# Mutating an antibody Fv against UPF0122 protein E7680_05965

The target is UPF0122 protein E7680_05965 from Eubacteriales, possibly one domain of it: MFEKDLKIGYLLDFYGEVLSERKRTVLDYYYNDDLSLAEIAAELGISRQAVRELISKAGEELRFLEEKLGLAERFRKTQECAGRLLELLDRNAPEGEVHQAAKELADAVR

The starting antibody Fv, numbered sequentially along each chain: VH: EVQLVQSGAEVKKPGSSVKVSCKASGYLFNYHYIHWVRQAPGQGLEWIGYIYPFLGLTKYAQKFQGRVTLTSDKSTSTAYMELSSLRSEDTAVYYCARSGPVSAKYRVWGQGTTVTVSS VL: DIQMTQSPSSLSASVGDRVTITCRASEHISNYLSWYQQKPGKVPKLLIYNANRLKEGVPSRFSGSGSGTDFTLTISSLQPEDVATYYCQHFYSYPATFGQGTRLEIK

A model of the two together, with the target as the first chain:
Amino acid sequence: MFEKDLKIGYLLDFYGEVLSERKRTVLDYYYNDDLSLAEIAAELGISRQAVRELISKAGEELRFLEEKLGLAERFRKTQECAGRLLELLDRNAPEGEVHQAAKELADAVR
Amino acid sequence: EVQLVQSGAEVKKPGSSVKVSCKASGYLFNYHYIHWVRQAPGQGLEWIGYIYPFLGLTKYAQKFQGRVTLTSDKSTSTAYMELSSLRSEDTAVYYCARSGPVSAKYRVWGQGTTVTVSS
Amino acid sequence: DIQMTQSPSSLSASVGDRVTITCRASEHISNYLSWYQQKPGKVPKLLIYNANRLKEGVPSRFSGSGSGTDFTLTISSLQPEDVATYYCQHFYSYPATFGQGTRLEIK
């Protein structure tokens, strides 16, 4: 069985519009519509092996984009910093800790 | 195979509460929004609110503020909607829907949960 | 809150007709608008996002246009399987409200 890399579905939201229509379509069917390889093959009129190769190649392209641009990881880090800041504010942490968390958030968005 | 599977139909009396579950699979649950939308018989779609599991952040439509609570359990990848003080006009199909981290387009919908409020 | 007003509320057309459905936002929402199709007894399906981008697998006879406050969904040649209710939704801010829907039928 061909393993589904759940990170690819996440990356598709960031970079899907940069992919060719064919590659975006196959990943959307596989990760968002949850179609099997056989179902996608029927829909596209190609073999299951060709579908597997398209998914793999499109997935590698998304990984390459993330390796070079890092948009998804920066987004995740920014949200992590924001969550930490909100937690400190909710518990009325000392002003110095709040200020440091705010600086970390500011650094994450740079 | 369905990425969002909702709990079964409920029949409730006025004044009671209902809790609908939405079990997620096949994607990174923590990093995607779960929105709740309802549809009364013969009516249109109505946005209820969202939860973002990663931050535990929620937002509710003003109409539901004070009666709805959205929660999630990261360990089971399940989102919950609890609606209290039920009235007959709360009779509807309740949907969960997934949106991505940077886009609010609802690509994936649960199958819906029918909640009937009758005396 | 941003209100979404669809026009018409219902529509009857013949197979092959060009069908146009409009959606007006009470405030400027840039291109942050989606169109959904809901066939009877089915869950809603995304058709168009960001005002004019077709979701994968949606027939090319569907198109979207508009920006700001006025948006249009067009079916260039109506087919029998297009019988459904169509909804617009903005996602410019929360609450992410829906239009009231447009029911499309075949004459």
């Amino acid at each position: 069985m061909f393993e589904k890399d759940l990170k690819i579905g996440y990356l598709l939201d960031f970079y899907g519009e940069v992919l060719s229509e064919r590659k975006r379509t196959v990943l959307d069917y596989y990760y968002n519509d949850d179609l099997s390889l056989a179902e996608i093959a029927a829909e596209l009129g190609i073999s299951r092996q060709a579908v597997r190769e398209l998914i793999s190649k499109a997935g590698e392209e998304l990984r390459f984009l993330e390796e070079k641009l890092g948009l998804a990881e920066r987004f995740r880090k920014t949200q992590e910093c924001a969550g930490r800041l909100l937690e400190l504010l909710d518990r009325n942490a000392p002003e110095g800790e709040v200020h440091q968390a705010a600086k970390e958030l500011a650094d994450a968005v740079r | 195979e369905v990425q969002l599977v909702q709990s079964g139909a409920e029949v409730k009396k006025p004044g009671s509460s209902v809790k609908v579950s939405c079990k997620a699979s096949g994607y990174l649950f923590n990093y995607h929004y779960i929105h709740w939308v309802r549809q009364a018989p013969g009516q249109g779609l109505e946005w209820i609110g969202y939860i973002y599991p990663f931050l535990g952040l929620t937002k509710y439509a003003q109409k539901f503020q004070g009666r709805v609570t959205l929660t999630s359990d990261k360990s089971t990848s399940t989102a919950y909607m609890e609606l209290s003080s039920l009235r007959s006009e709360d009779t509807a199909v309740y949907y969960c829907a997934r949106s991505g981290p940077v886009s609010a387009k609802y690509r994936v919908w649960g199958q819906g949960t029918t909640v009937t409020v009758s005396s | 809150d941003i209100q979404m007003t669809q026009s018409p509320s219902s529509l009857s057309a013949s197979v092959g007709d060009r069908v146009t459905i409009t959606c007006r936002a009470s405030e400027h929402i840039s291109n942050y608008l989606s169109w959904y199709q809901q066939k009877p007894g089915k869950v809603p399906k995304l058709l168009i996002y960001n005002a004019n981008r077709l979701k994968e697998g949606v027939p090319s006879r569907f198109s979207g246009s508009g920006s700001g406050t006025d948006f249009t969904l067009t079916i260039s040649s109506l087919q029998p399987e297009d019988v459904a209710t169509y909804y617009c939704q903005h996602f410019y801010s929360y609450p992410a409200t829906f239009g009231q829907g447009t029911r499309l039928e075949i004459k």

All structures and effects on binding described here come from computation, not experiment.

## Heavy-chain S to R at position 103

Changing heavy-chain S to R at position 103 is predicted to diminish binding sharply. The serine, in CDR-H3, hydrogen-bonds to target D13. Arginine might seem a natural partner for an aspartate, but the mutant cannot be modelled reliably, so its contacts offer no explanation. The starting design remains the current lead.

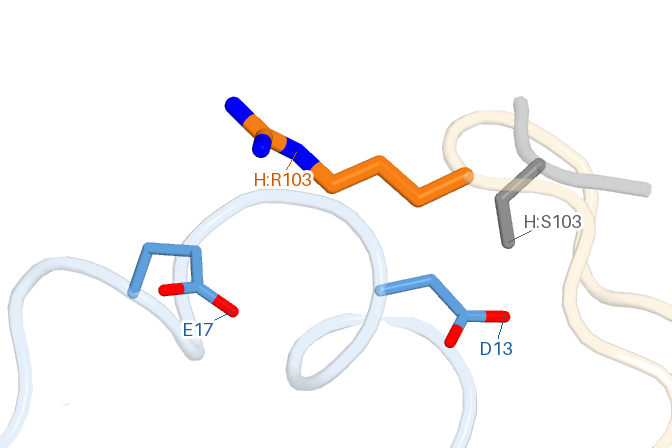
Heavy-chain S to R at position 103, with the old side chain gray, the new one orange, and target D13 and E17 blue. Throughout, dashed lines are the polar contacts of just the one model drawn; the description keeps to bonds found in a majority of the models.

## Heavy-chain Y to E at position 52

With heavy-chain Y to E at position 52, predicted binding is reduced. This CDR-H2 tyrosine rests against target Q79 and hydrogen-bonds to it. The mutant's placement is uncertain, but a flexible, charged glutamate is plausibly a poor substitute for a broad ring. Tyrosine stays.

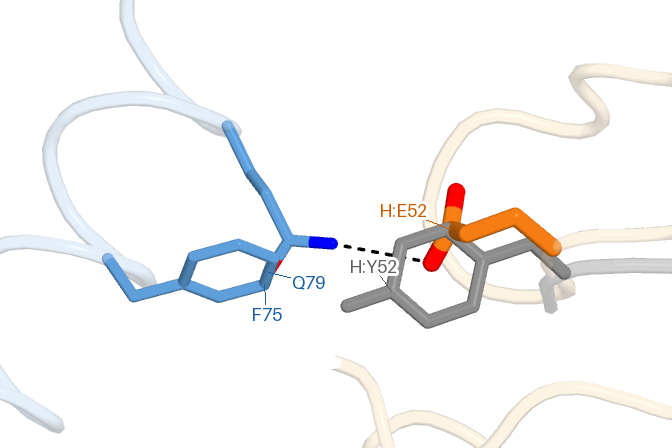
Heavy-chain Y to E at position 52, with target F75 and Q79.

## Heavy-chain L to V at position 28

The mutant with heavy-chain L to V at position 28 is predicted to bind more weakly. The CDR-H1 leucine lies against L6, K7 and Y10 on a target helix. The shorter valine may not span this patch, although there is no dependable structure to check. Leucine is retained.

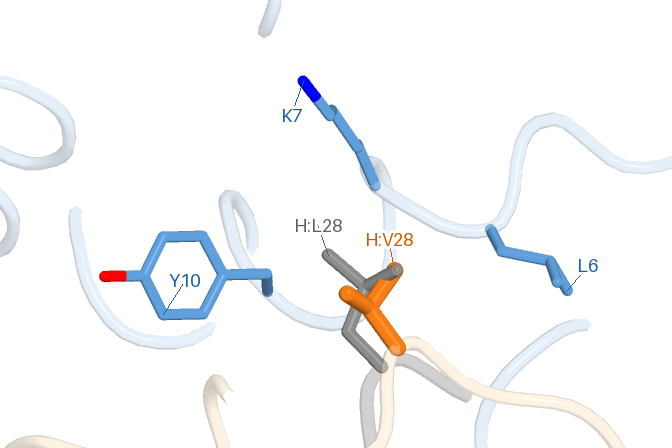
Heavy-chain L to V at position 28, with target L6, K7 and Y10.

## Heavy-chain L to V at position 55

Heavy-chain L to V at position 55 is predicted to boost binding, and this mutant becomes the current lead. The CDR-H2 leucine touches target Q79, whereas valine meets both Q79 and G83. Glycine leaves room on a helix surface, which may suit a compact, branched neighbor.

Elsewhere, heavy-chain Y33 and Y52 gain contact with target F75, and light-chain E56 with target D33. Heavy-chain Y52 loses its hydrogen bond to target Q79, and heavy-chain Q3 releases target Y31 and D34. The benefit may therefore reflect a wider resettling of the interface.

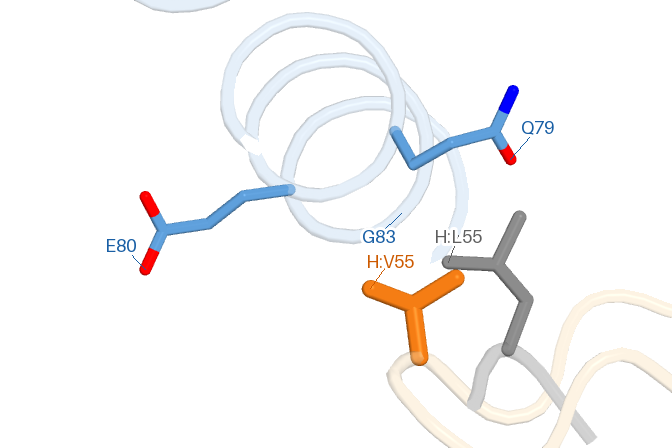
Heavy-chain L to V at position 55, with target Q79, E80 and G83.

## Heavy-chain S to K at position 99 and S to R at position 103

When heavy-chain S to K at position 99 accompanies S to R at position 103, predicted binding is improved, and both join the current lead. Heavy-chain R103 gives up serine's side-chain hydrogen bond to target D13 but keeps the backbone one, lies along D13, and forms salt bridges with target E17 and D28. Heavy-chain K99, like the serine before it, makes no persistent target contact, and heavy-chain V55 loses touch with target Q79.

A long, positive side chain suits this acidic patch, yet the same arginine fared badly in the starting design. Heavy-chain K99, V55 or both may help position it, but their roles cannot be separated here.

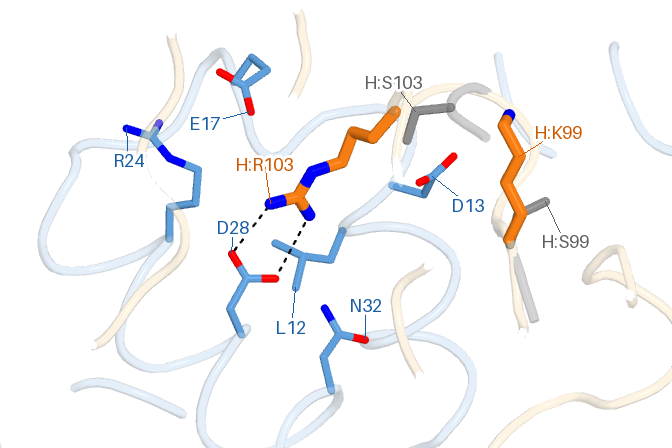
Heavy-chain S to K at position 99 and S to R at position 103, with target residues including D13, E17 and D28.

## Heavy-chain V to P at position 102 and R to Y at position 103

Combining heavy-chain V to P at position 102 with R to Y at position 103 greatly reduces predicted binding, and neither is kept. In the current lead, the valine contacts target D13 and F14, and both residues hydrogen-bond to D13 through their backbones. Proline lacks a backbone amide hydrogen, and tyrosine cannot replace arginine's salt bridges. Either could matter, but the mutant yields no trustworthy structure.

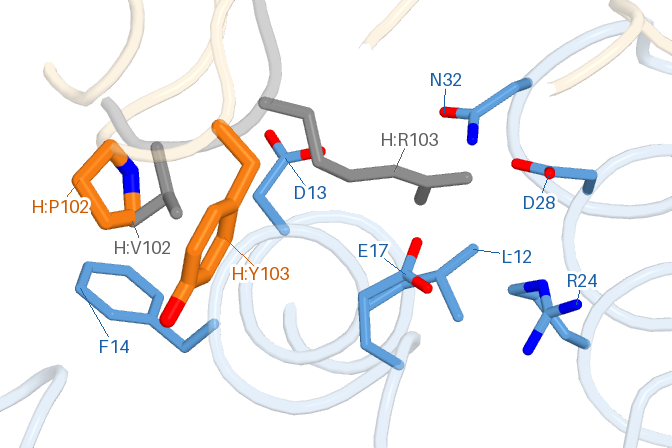
Heavy-chain V to P at position 102 and R to Y at position 103, with target residues including D13, F14, E17 and D28.

## Heavy-chain Y to D at position 31

Heavy-chain Y to D at position 31 is predicted to diminish binding. The tyrosine lies against target Y10 and R76, while aspartate reaches only Y10 and forms no salt bridge with R76. Heavy-chain L28 also loses target Y10, and heavy-chain R103 its bridge to target E17, although heavy-chain V2 gains contact with target D34. The ring's reach seems more useful here than a negative charge, and tyrosine stays.

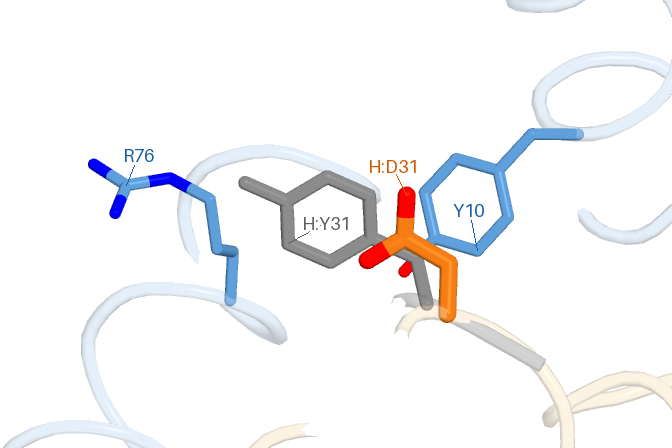
Heavy-chain Y to D at position 31, with target Y10 and R76.

## Heavy-chain Y to F at position 27 and R to P at position 103

The mutant with heavy-chain Y to F at position 27 and R to P at position 103 is predicted to bind far more weakly. Either ring at position 27 only grazes target L6. Proline still touches target D13 but loses the backbone hydrogen bond and the salt bridges to target E17 and D28. A new backbone hydrogen bond from heavy-chain V2 to target D34 does not compensate. Proline is the likelier cause, though it is not tested alone, and both mutations are dropped.

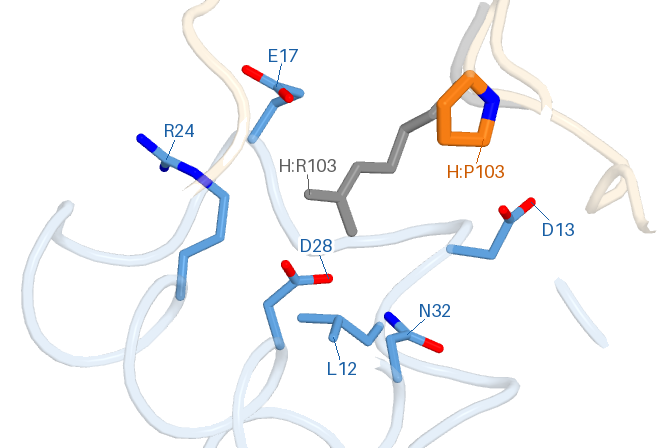
Heavy-chain R to P at position 103, with target residues including D13, E17 and D28.

## Heavy-chain Y to F at position 52

After heavy-chain Y to F at position 52, predicted binding is essentially unchanged. Both rings sit against target F75 and Q79, though heavy-chain R107 loses contact with target N32 in the mutant. Together with the earlier glutamate result, this suggests that the ring matters more than its hydroxyl. The current lead keeps tyrosine.

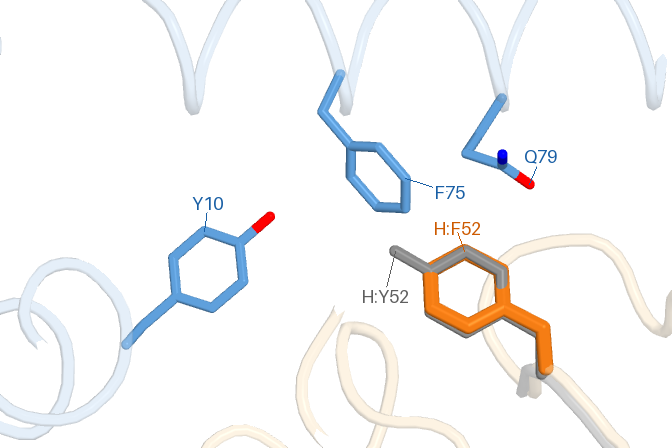
Heavy-chain Y to F at position 52, with target Y10, F75 and Q79.

## Heavy-chain R to K at position 103

Heavy-chain R to K at position 103 reduces predicted binding. Lysine preserves the backbone hydrogen bond and packing with target D13, but the salt bridges to target E17 and D28 disappear. Positive charge alone appears insufficient: arginine's longer reach and broad guanidinium group probably let it engage both carboxylates. Arginine is retained.

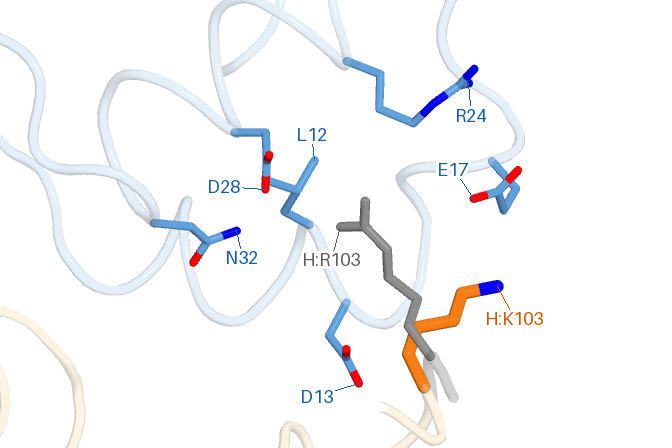
Heavy-chain R to K at position 103, with target residues including D13, E17 and D28.

## Heavy-chain G to Y at position 26 and light-chain Y to N at position 49

Pairing heavy-chain G to Y at position 26 with light-chain Y to N at position 49 is predicted to diminish binding severely. In the current lead, the glycine brushes target L6, and the light-chain framework tyrosine hydrogen-bonds to target E17. A bulky replacement for glycine could strain its loop, and asparagine may fall short of E17. With the mutant's orientation unresolved, both explanations are tentative. Neither mutation is kept.

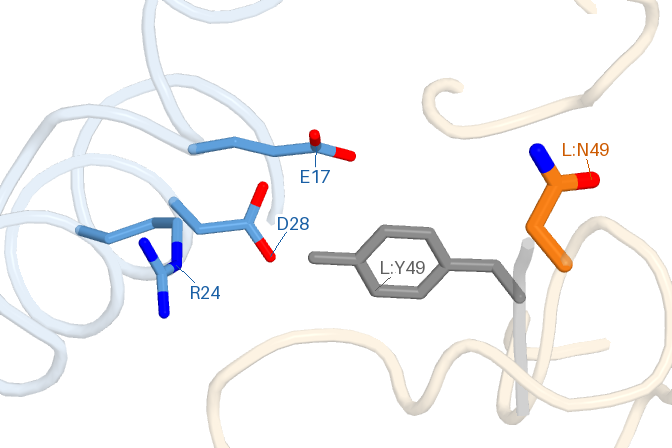
Light-chain Y to N at position 49, with target E17, R24 and D28.

## Heavy-chain V to I at position 102

With heavy-chain V to I at position 102, the antibody is predicted to bind more weakly. Isoleucine keeps the backbone hydrogen bond to target D13 and the contact with F14, but leans on target F75 in place of D13. Next door, heavy-chain R103 gains a hydrogen bond to the target D13 backbone while losing its salt bridges to E17 and D28. The extra bulk may displace that arginine, and valine stays.

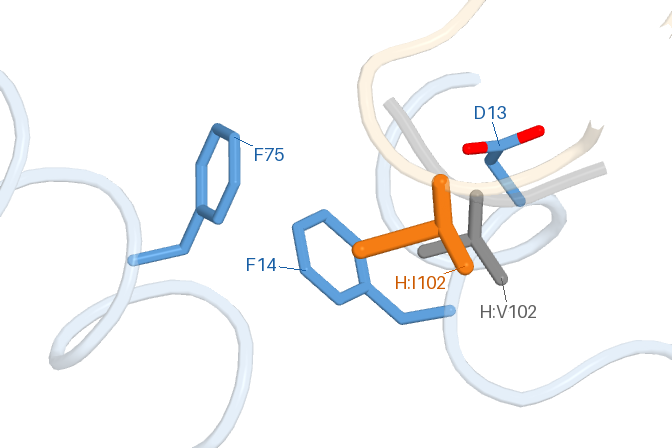
Heavy-chain V to I at position 102, with target D13, F14 and F75.

## Heavy-chain H to F at position 32

The mutant with heavy-chain H to F at position 32 is predicted to bind more tightly and becomes the current lead. Both side chains rest against target Y10, and the only change elsewhere is that heavy-chain L28 loses contact with that residue. The contacts alone do not explain the gain, though a larger, less polar ring may fit the tyrosine better.

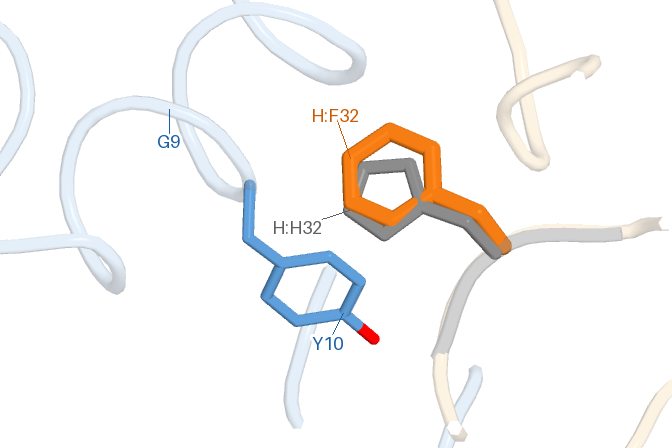
Heavy-chain H to F at position 32, with target G9 and Y10.

## Heavy-chain V to N at position 102

For heavy-chain V to N at position 102, predicted binding is reduced. Asparagine maintains valine's contacts with target D13 and F14 and adds a hydrogen bond to the D13 backbone. That bond may not repay the cost of stripping water from a polar amide beside the nonpolar F14. Valine is retained.

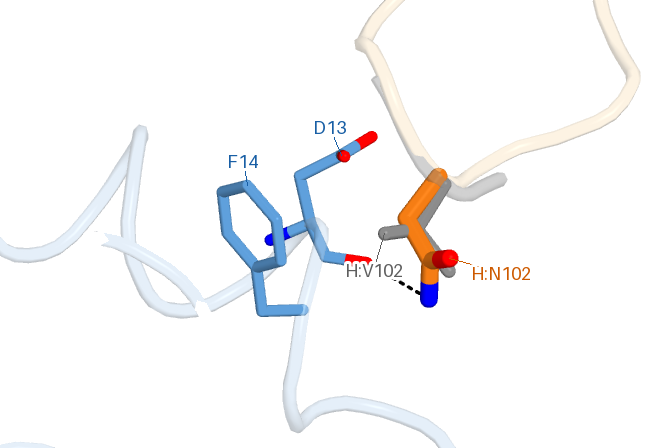
Heavy-chain V to N at position 102, with target D13 and F14.

## Heavy-chain V to I at position 108

Heavy-chain V to I at position 108 leaves predicted binding about the same. Either residue makes only glancing contact with target N32, so the added carbon probably has little to engage. The mutation is not carried forward.

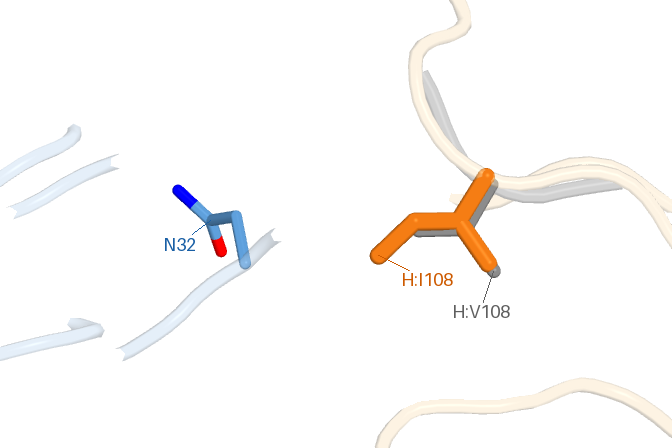
Heavy-chain V to I at position 108, with target N32.

## The final design and what the target favors

The best design overall is: VH: EVQLVQSGAEVKKPGSSVKVSCKASGYLFNYFYIHWVRQAPGQGLEWIGYIYPFVGLTKYAQKFQGRVTLTSDKSTSTAYMELSSLRSEDTAVYYCARKGPVRAKYRVWGQGTTVTVSS VL: DIQMTQSPSSLSASVGDRVTITCRASEHISNYLSWYQQKPGKVPKLLIYNANRLKEGVPSRFSGSGSGTDFTLTISSLQPEDVATYYCQHFYSYPATFGQGTRLEIK

It carries heavy-chain H to F at position 32, L to V at position 55, S to K at position 99 and S to R at position 103. It is predicted to bind far more tightly than the starting design, with a confidently modelled interface.

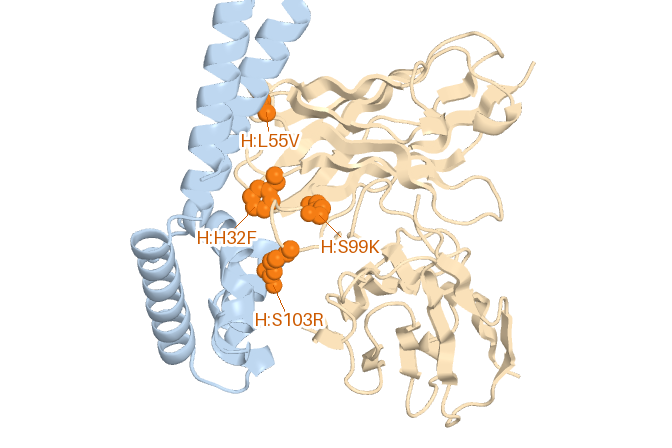
The final complex, with the target pale blue, the antibody pale orange and the mutated side chains as orange spheres.

The predictions favor a CDR-H3 that hydrogen-bonds to target D13 through the backbone of heavy-chain positions 102 and 103. Position 102 does best with compact, nonpolar valine against target F14. Position 103 does best with arginine bridging target E17 and D28, a benefit seen only alongside heavy-chain K99 and V55. Heavy-chain R107 and light-chain R53 and K55 add modelled salt bridges to this acidic face, and light-chain Y49 hydrogen-bonds to target E17, though none is tested alone.

Elsewhere, the predictions favor aromatic and aliphatic packing: heavy-chain Y31 and F32 against target Y10, heavy-chain L28 against target L6 and K7, a ring at heavy-chain position 52 against target F75 and Q79, and heavy-chain V55 beside target G83.

On the heavy chain, they disfavor acidic replacements for the rings at positions 31 and 52, a shorter side chain at 28, added bulk or polarity at 102, and lysine at 103. Proline at 102 or 103 also looks unfavorable, although each appears only with another mutation.